User: What surface does this minibinder cover on its target, a YxiE-like universal stress protein from Ascidiacea?

Target: MKVLVAVDPSNIAEGAFDWYIKNVHQPDNEIVVCHQAEQPKLPTLGHGGAFPAEEIARIMTEHNKTLADLENQYTMKSKQAKKSKVVVETTEGKPGQAIVKLAEKSQVDLIVMGTRGQGAIRRTILGSVSDYVLHHTKIPVLICHG

Starting binder: MRKIKVGKYEVEASYKNGIYSLKLFKNDELLMWFIMKELPDKPQDFQEKIVNRIVGAPIVGVFEEN

The predicted pose of the binder on its target:
């Protein structure tokens, strides 16, 4: 079985990955870690029309470091599953669209997403990302405690 | 919709508008929500392998069989 696990820098996503490994994962499963990155907000023009090149460079450097750190984090976490094939994929754009696109491209059998363990979620509508994924693919979705 | 309670766990399963939903709760806190739009060949395999392991007991009759 090939499984996509959607992650971001939050503790909720890390908890969901750990929960999946503990409770669902089997050694013969393949894991695709979907690392969705939001594009940073860049200034277009500085005050008075000056081009803020140094500020843009700093913002992009920090963004790229955040992406690299998260990719390394999940690459290291996935080494604990010694027998399992794990691929970490970084995507950009809107989270739900990125998850569906990668899940279909990779032909996964299951999509795993985290959620907050609040009592309100027991009886309420899914979050916007999960709702989008459910409405835009036929692939089964597992939402678990992050 | 079916509801099965085993100790501190509760399993809710339903089929509505072409969507199967299985929720696992512990002390009213959602642990897992499994959702599929179409009947897979063996939805019971997920329930037996995952839910029963977490609960520590066999749970049967959550999904209907033909």
């Amino acid at each position: 079985m090939k499984v996509l696990v959607a992650v971001d820098p939050s503790n909720i996503a890390e908890g969901a990955f750990d929960w999946y490994i503990k409770n669902v994962h089997q050694p013969d499963n393949e894991i695709v870690v979907c690392h969705q990155a939001e594009q940073p907000k860049l200034p277009t023009l500085g005050h008075g029309g000056a081009f803020p090149a140094e500020e843009i460079a700093r913002i992009m450097t920090e963004h790229n470091k955040t992406l690299a750190d998260l990719e390394n984090q999940y690459t290291m976490k996935s080494k604990q599953a010694k027998k399992s094939k794990v691929v970490v994929e970084t995507t950009e754009g809107k989270p739900g669209q990125a998850i569906v696109k990668l899940a279909e491209k990779s032909q996964v059998d299951l999509i795993v997403m985290g959620t907050r363990g609040q009592g309100a979620i027991r009886r309420t509508i899914l979050g916007s990302v999960s709702d989008y994924v459910l409405h835009h693919t036929k692939i089964p979705v597992l939402i678990c405690h992050g | 919709m079916r509801k099965i309670k085993v100790g501190k766990y509760e399993v809710e399963a339903s089929y509505k508008n072409g969507i199967y939903s299985l929720k696992l709760f512990k002390n009213d806190e959602l642990l897992m929500w499994f959702i599929m739009k179409e009947l897979p060949d063996k939805p019971q395999d997920f329930q037996e392998k995952i839910v029963n392991r977490i609960v520590g007991a066999p749970i049967v009759g959550v999904f209907e069989e033909n």

Reply: It covers the target's strand V141–C144, pairing with it through its own fourth strand, while its helix rests against target W19, N23 and V24. All structures and binding outcomes here are computed predictions, not measurements.

User: Take that binder as the template. Its F34 sits in the pairing strand against target L110, P140 and L142. Is binding better or worse with F34→Y?

Reply: Most likely neither, so the template stays. Tyrosine keeps those contacts, and its hydroxyl apparently fits.

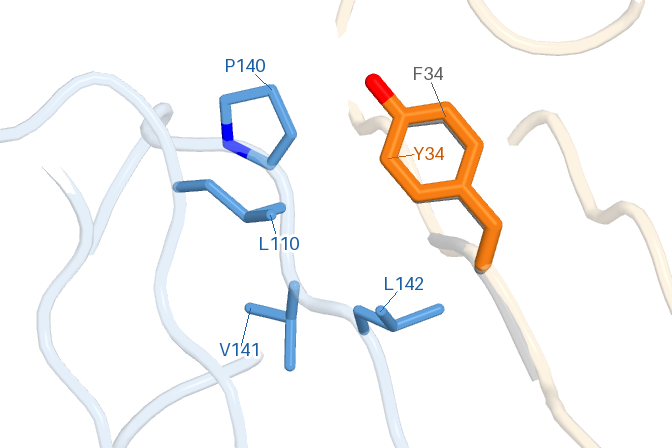
F34→Y near target L110, P140 and L142, with the old side chain gray, the new orange and target residues blue. In every panel, a dashed line is a polar contact in that particular model; the text goes by what most predictions agree on, which may be fewer bonds.

User: Binder helix residue R53 hydrogen-bonds to target N23's backbone. How would you describe the impact of R53→K?

Reply: Negative, most likely. Lysine bonds to target H25's backbone instead, and binder K37 loses its bond to target T137. Arginine's broader hydrogen-bonding tip may suit this spot better.

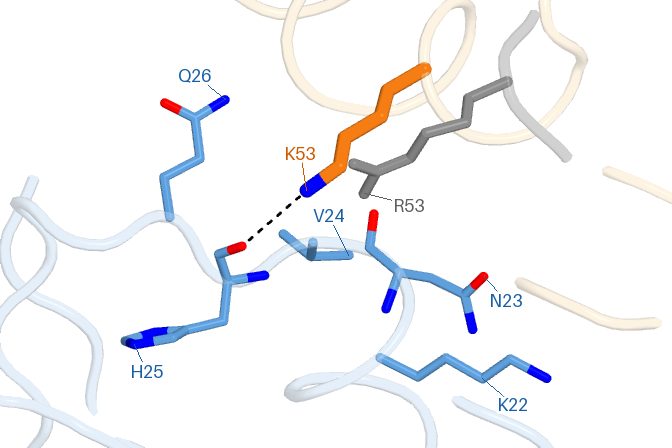
R53→K near target N23 and H25.

User: Back at binder F34, on its hydrophobic patch, what's the effect of F34→Q?

Reply: Negative, as predicted, with no reliable pose. A polar amide probably covers the target's leucines poorly.

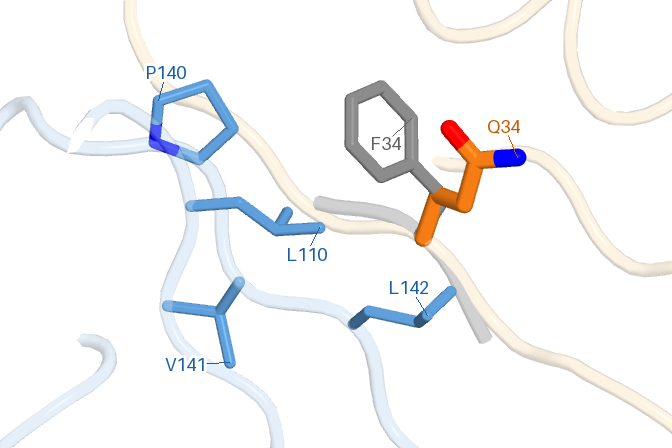
F34→Q near target L110, P140 and L142.

User: Binder strand residue I35 touches target L134, while R53 and I54 meet target N23, and I54 also W19. Does I35→Q + R53→Y + I54→L raise, lower or preserve binding?

Reply: It lowers predicted binding sharply, leaving the pose uncertain. Putting glutamine against a leucine may hurt, but no edit is isolated.

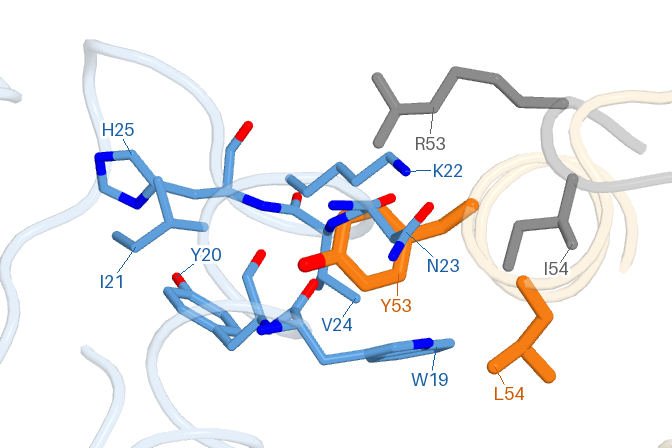
R53→Y + I54→L overlaid on the template's pose, near target W19 and N23.

User: Binder loop residue E38 forms a salt bridge with target K138. Should E38→L be avoided?

Reply: Yes, predicted binding drops steeply, and no dependable pose emerges. Leucine offers the lysine no polar partner, which may explain it.

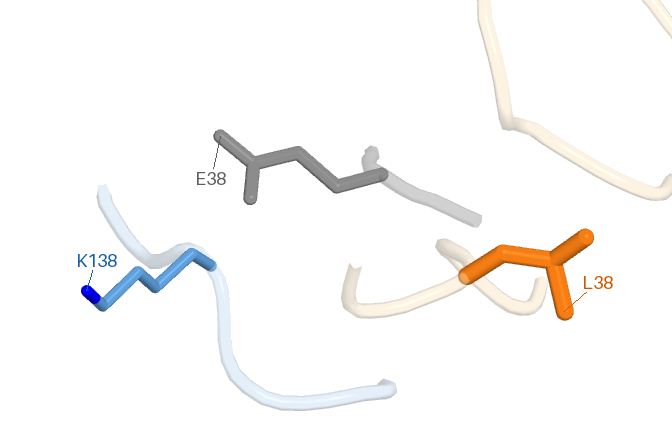
E38→L near target K138.

User: F25, in the binder's third strand, lies against target R122. Better or worse with F25→Q?

Reply: Worse, most likely, and the placement becomes doubtful. An aromatic face plausibly supports arginine better than an amide does.

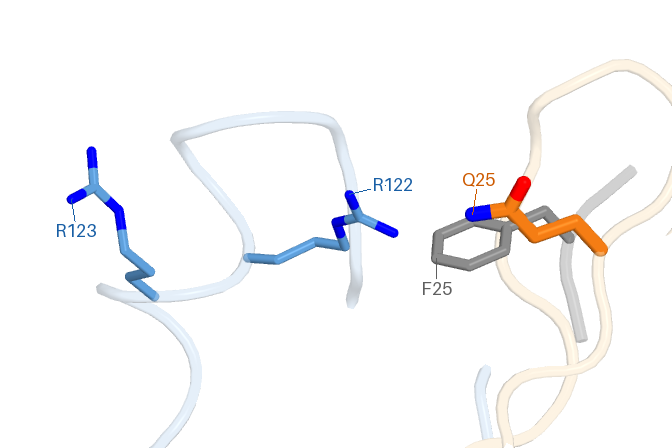
F25→Q near target R122 and R123.

User: Binder helix residue P43 has no lasting target contact. What impact does P43→V have?

Reply: Positive, most likely, and this variant becomes the template. Valine reaches target P140, probably extending the hydrophobic interface.

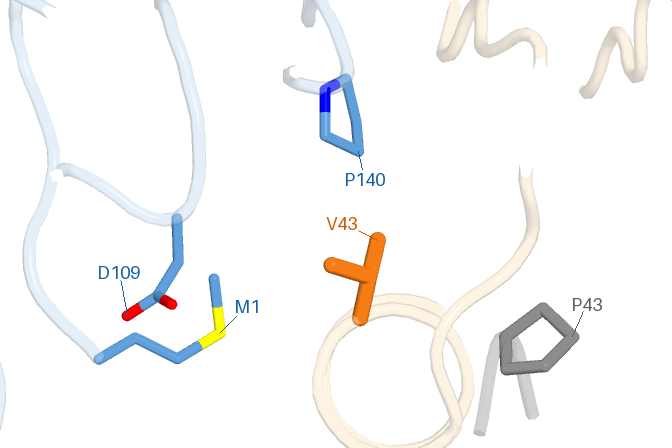
P43→V near target M1, D109 and P140, with the old binder overlaid on the new pose.

User: K49, in the same helix, also lacks a steady target contact. The effect of K49→A?

Reply: Negative, in the prediction. Alanine makes no steady contact either, so the interface offers no explanation.

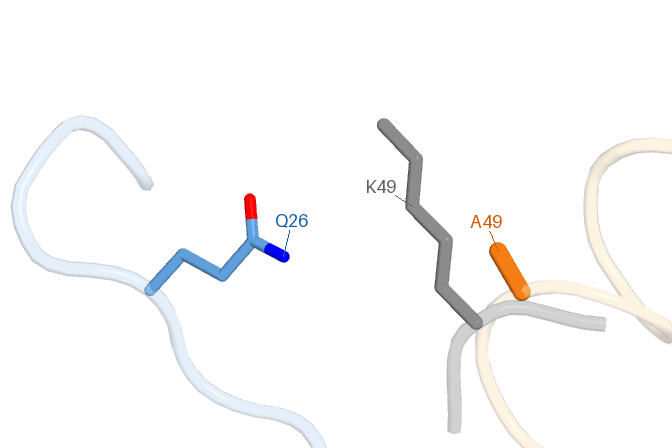
K49→A near target Q26.

User: Binder strand residue W33 touches target T124, I125, L126 and I143. Binder E38 pairs with target K138, and helix residue I50 touches target V24. Does W33→T + E38→N + I50→T raise, lower or preserve binding?

Reply: It raises predicted binding, and all three edits enter the template. T33 keeps the strand pairing and hydrogen-bonds to target T124 and H145, N38 only grazes target K138 and P140, and T50 still meets V24. The new bonds may help, though credit belongs to the set. The K138 salt bridge is evidently dispensable here.

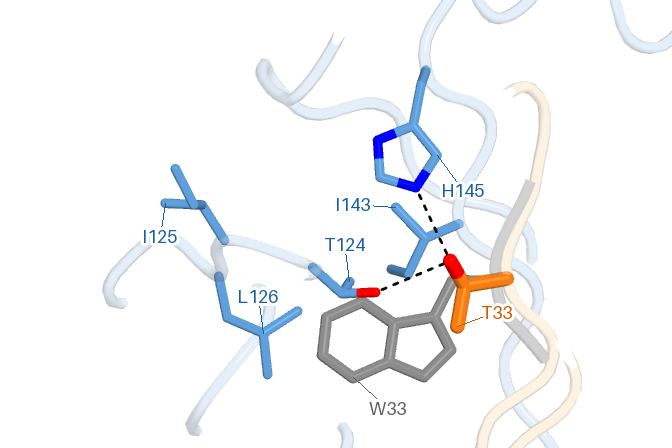
W33→T near target T124, I143 and H145.

User: Among the binder's strand residues, F25 rests on target R122, E29 brushes target G119, and K37 bonds to target H135's backbone. Should F25→A + E29→S + K37→D be avoided?

Reply: Yes, expected binding falls heavily, without a credible pose. Losing the ring could contribute, as could aspartate's inability to donate lysine's hydrogen bond.

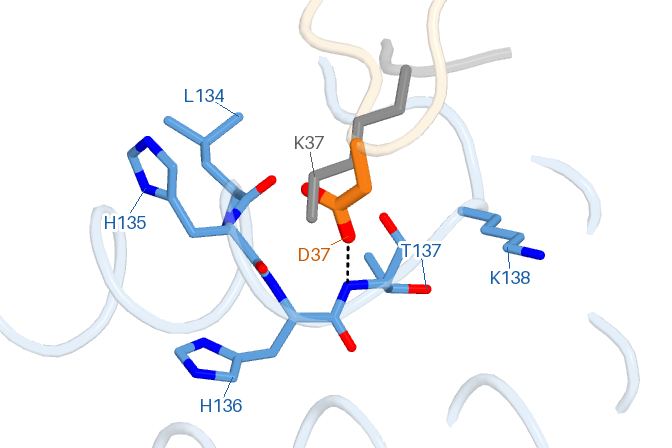
K37→D near target L134, H135 and T137.

User: Y15, in the binder's second strand, makes no regular target contact. Better or worse with Y15→E?

Reply: Worse, most likely. Glutamate makes none either, while binder P40 leaves target P140 and binder K42 leaves target M1. The cause may lie within the binder's fold.

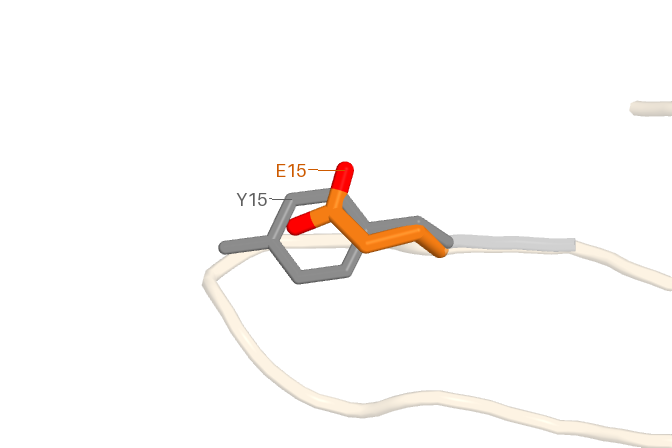
Y15→E, with no target residue close enough to draw.

User: Binder F34 now touches target L110 and L142. How would you describe F34→Y on this template?

Reply: Strongly negative, most likely. Tyrosine adds target P140 and binder F46 gains target L142, but binder P40 and K42 lose contacts. This edit was neutral earlier, so tolerance for the hydroxyl seems to depend on the surrounding residues.

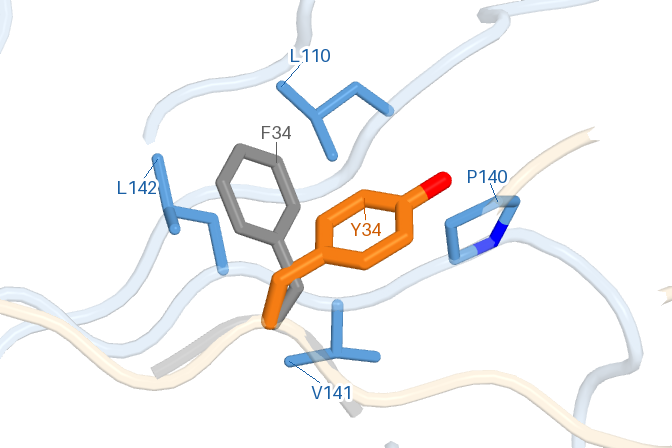
F34→Y near target L110, P140 and L142.

User: And the effect of F34→I, against those same leucines?

Reply: Very negative, as modelled. Isoleucine keeps target L142 but misses L110, and binder P40 and K42 again lose contacts. It probably lacks the ring's reach.

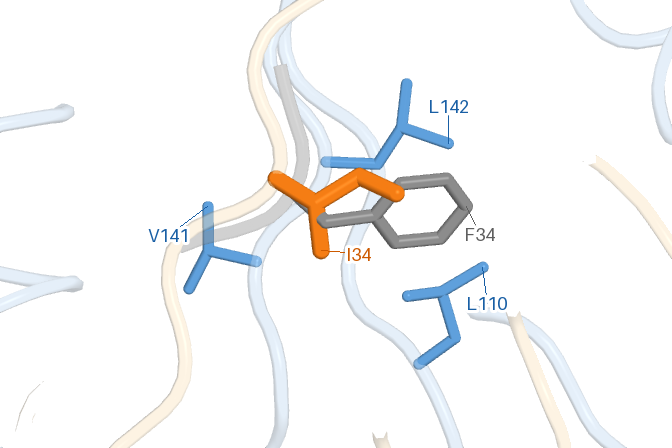
F34→I near target L110 and L142.

User: Binder helix residue F46 touches target M1, V24 and L110. Does F46→S raise, lower or preserve binding?

Reply: It greatly lowers predicted binding, and no trustworthy pose remains. Small, polar serine presumably leaves a hydrophobic gap.

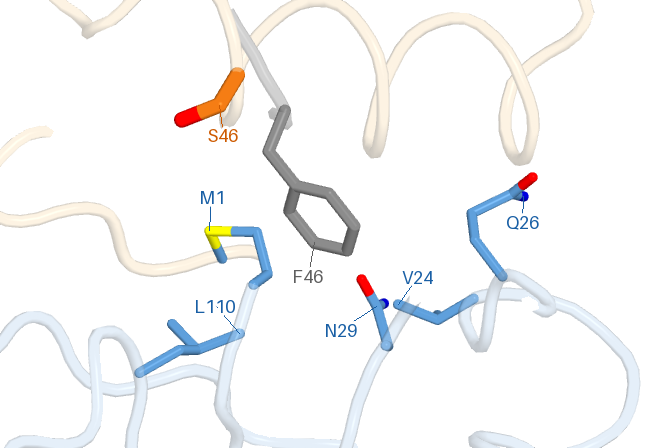
F46→S overlaid on the template's pose, near target M1, V24 and L110.

User: Binder helix residue K42 touches target M1 and forms a salt bridge with target D109. Should K42→L be avoided?

Reply: Yes, computed binding drops sharply. Leucine moves to target P140, and binder E10, K23 and F25 lose their contacts with target R122. Removing the charge may shift the whole binder.

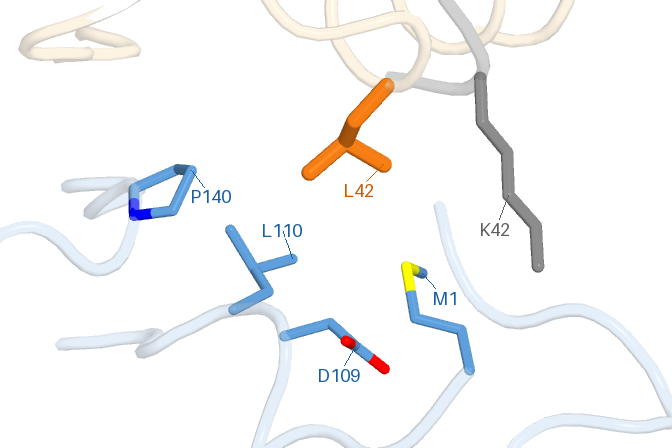
K42→L near target M1, D109 and P140, with the old binder overlaid on the new pose.

User: M36, in the binder's pairing strand, rests on target P140. Better or worse with M36→A?

Reply: Better, most likely, making this the template. Alanine keeps that contact, and binder F34, L39 and K42 join it on P140, although binder P40 leaves and K42 stops packing against target M1 and D109. The smaller side chain probably lets its neighbors close in.

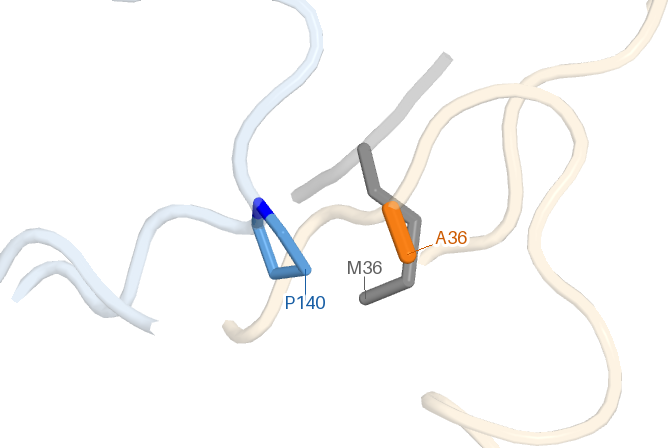
M36→A near target P140.

User: Binder L24, in the third strand, grazes target W19. Binder A36 meets target P140, and T50 meets target V24. What's the impact of L24→I + A36→S + T50→Y?

Reply: Strongly negative, most likely. I24 has no steady contact, S36 stays on P140, and Y50 adds target M1 and Q26. Crowding or polarity could be responsible, but the contacts don't settle it.

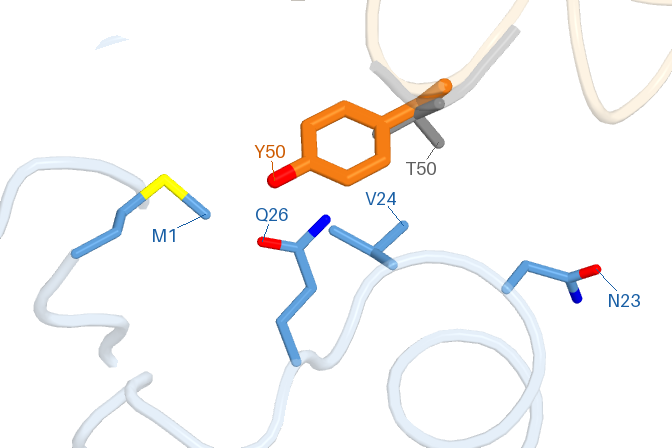
T50→Y near target M1, V24 and Q26.

User: Binder A36 touches target P140, F46 now touches target L142, and R53 bonds to target N23. A36→P + F46→N + R53→W?

Reply: Negative, by a wide predicted margin, with an unresolved pose. Proline may distort the strand, asparagine removes a hydrophobic ring, and tryptophan probably cannot replace arginine's bond. Their shares are unknown.

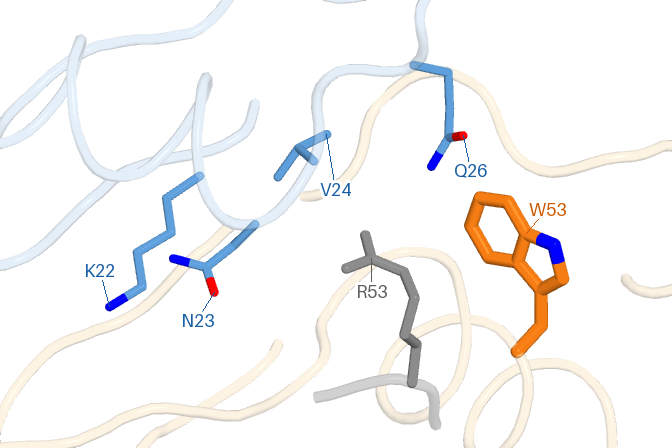
R53→W overlaid on the template's pose, near target N23 and V24.

User: Binder L24 and L31 lie by target W19, and I35 by target L134, with L31 and I35 also pairing through their backbones. Does L24→F + L31→I + I35→L raise, lower or preserve binding?

Reply: It lowers predicted binding substantially. I31 and L35 keep their contacts and F24 has no steady one, while binder L39 and F46 lose target P140 and L142, respectively. Altered side-chain shapes may disturb the binder's packing, but no single edit can be blamed.

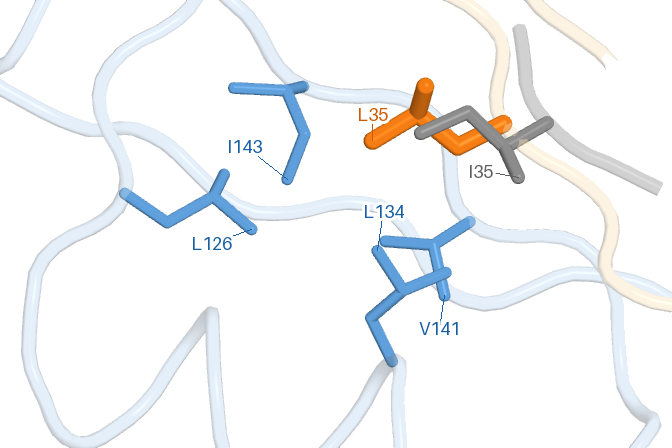
I35→L near target L134 and V141.

User: Which design comes out best, and what does this target want?

Reply: The template carrying W33→T + M36→A + E38→N + P43→V + I50→T, which has a confidently modelled interface and is predicted to bind far better than the start.

Final binder: MRKIKVGKYEVEASYKNGIYSLKLFKNDELLMTFIAKNLPDKVQDFQEKTVNRIVGAPIVGVFEEN

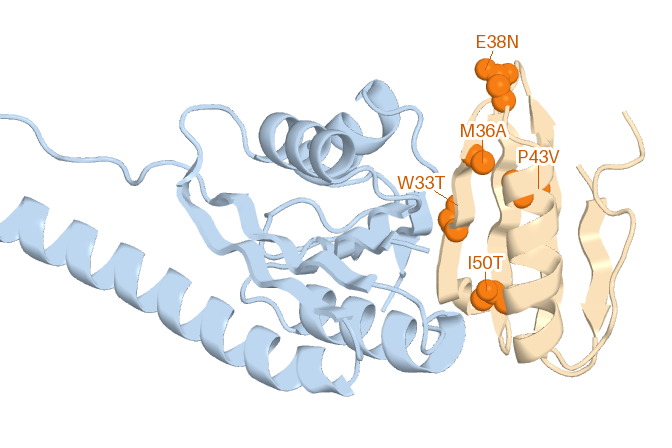
The final complex, target pale blue and binder pale orange, with changed side chains as orange spheres.

The predictions favor a strand whose backbone at binder positions 31, 33 and 35 pairs with target H145, I143 and V141. Hydrophobic side chains flank it: binder L31, M32 and I54 on target W19, I35 on target L134, and phenylalanines at 34 and 46 around target L142. Near target P140, they favor a small residue at binder position 36 and valine over proline at 43. At the edges, they favor arginine at 53 for target N23 and lysine at 42, with threonines at 33 and 50 and asparagine at 38 supported only as a set.

They argue against polar replacements for binder F25, F34 or F46, isoleucine at 34, and leucine at 38 or 42. Binder Y15 and K49 are also worth keeping, despite having no steady target contact.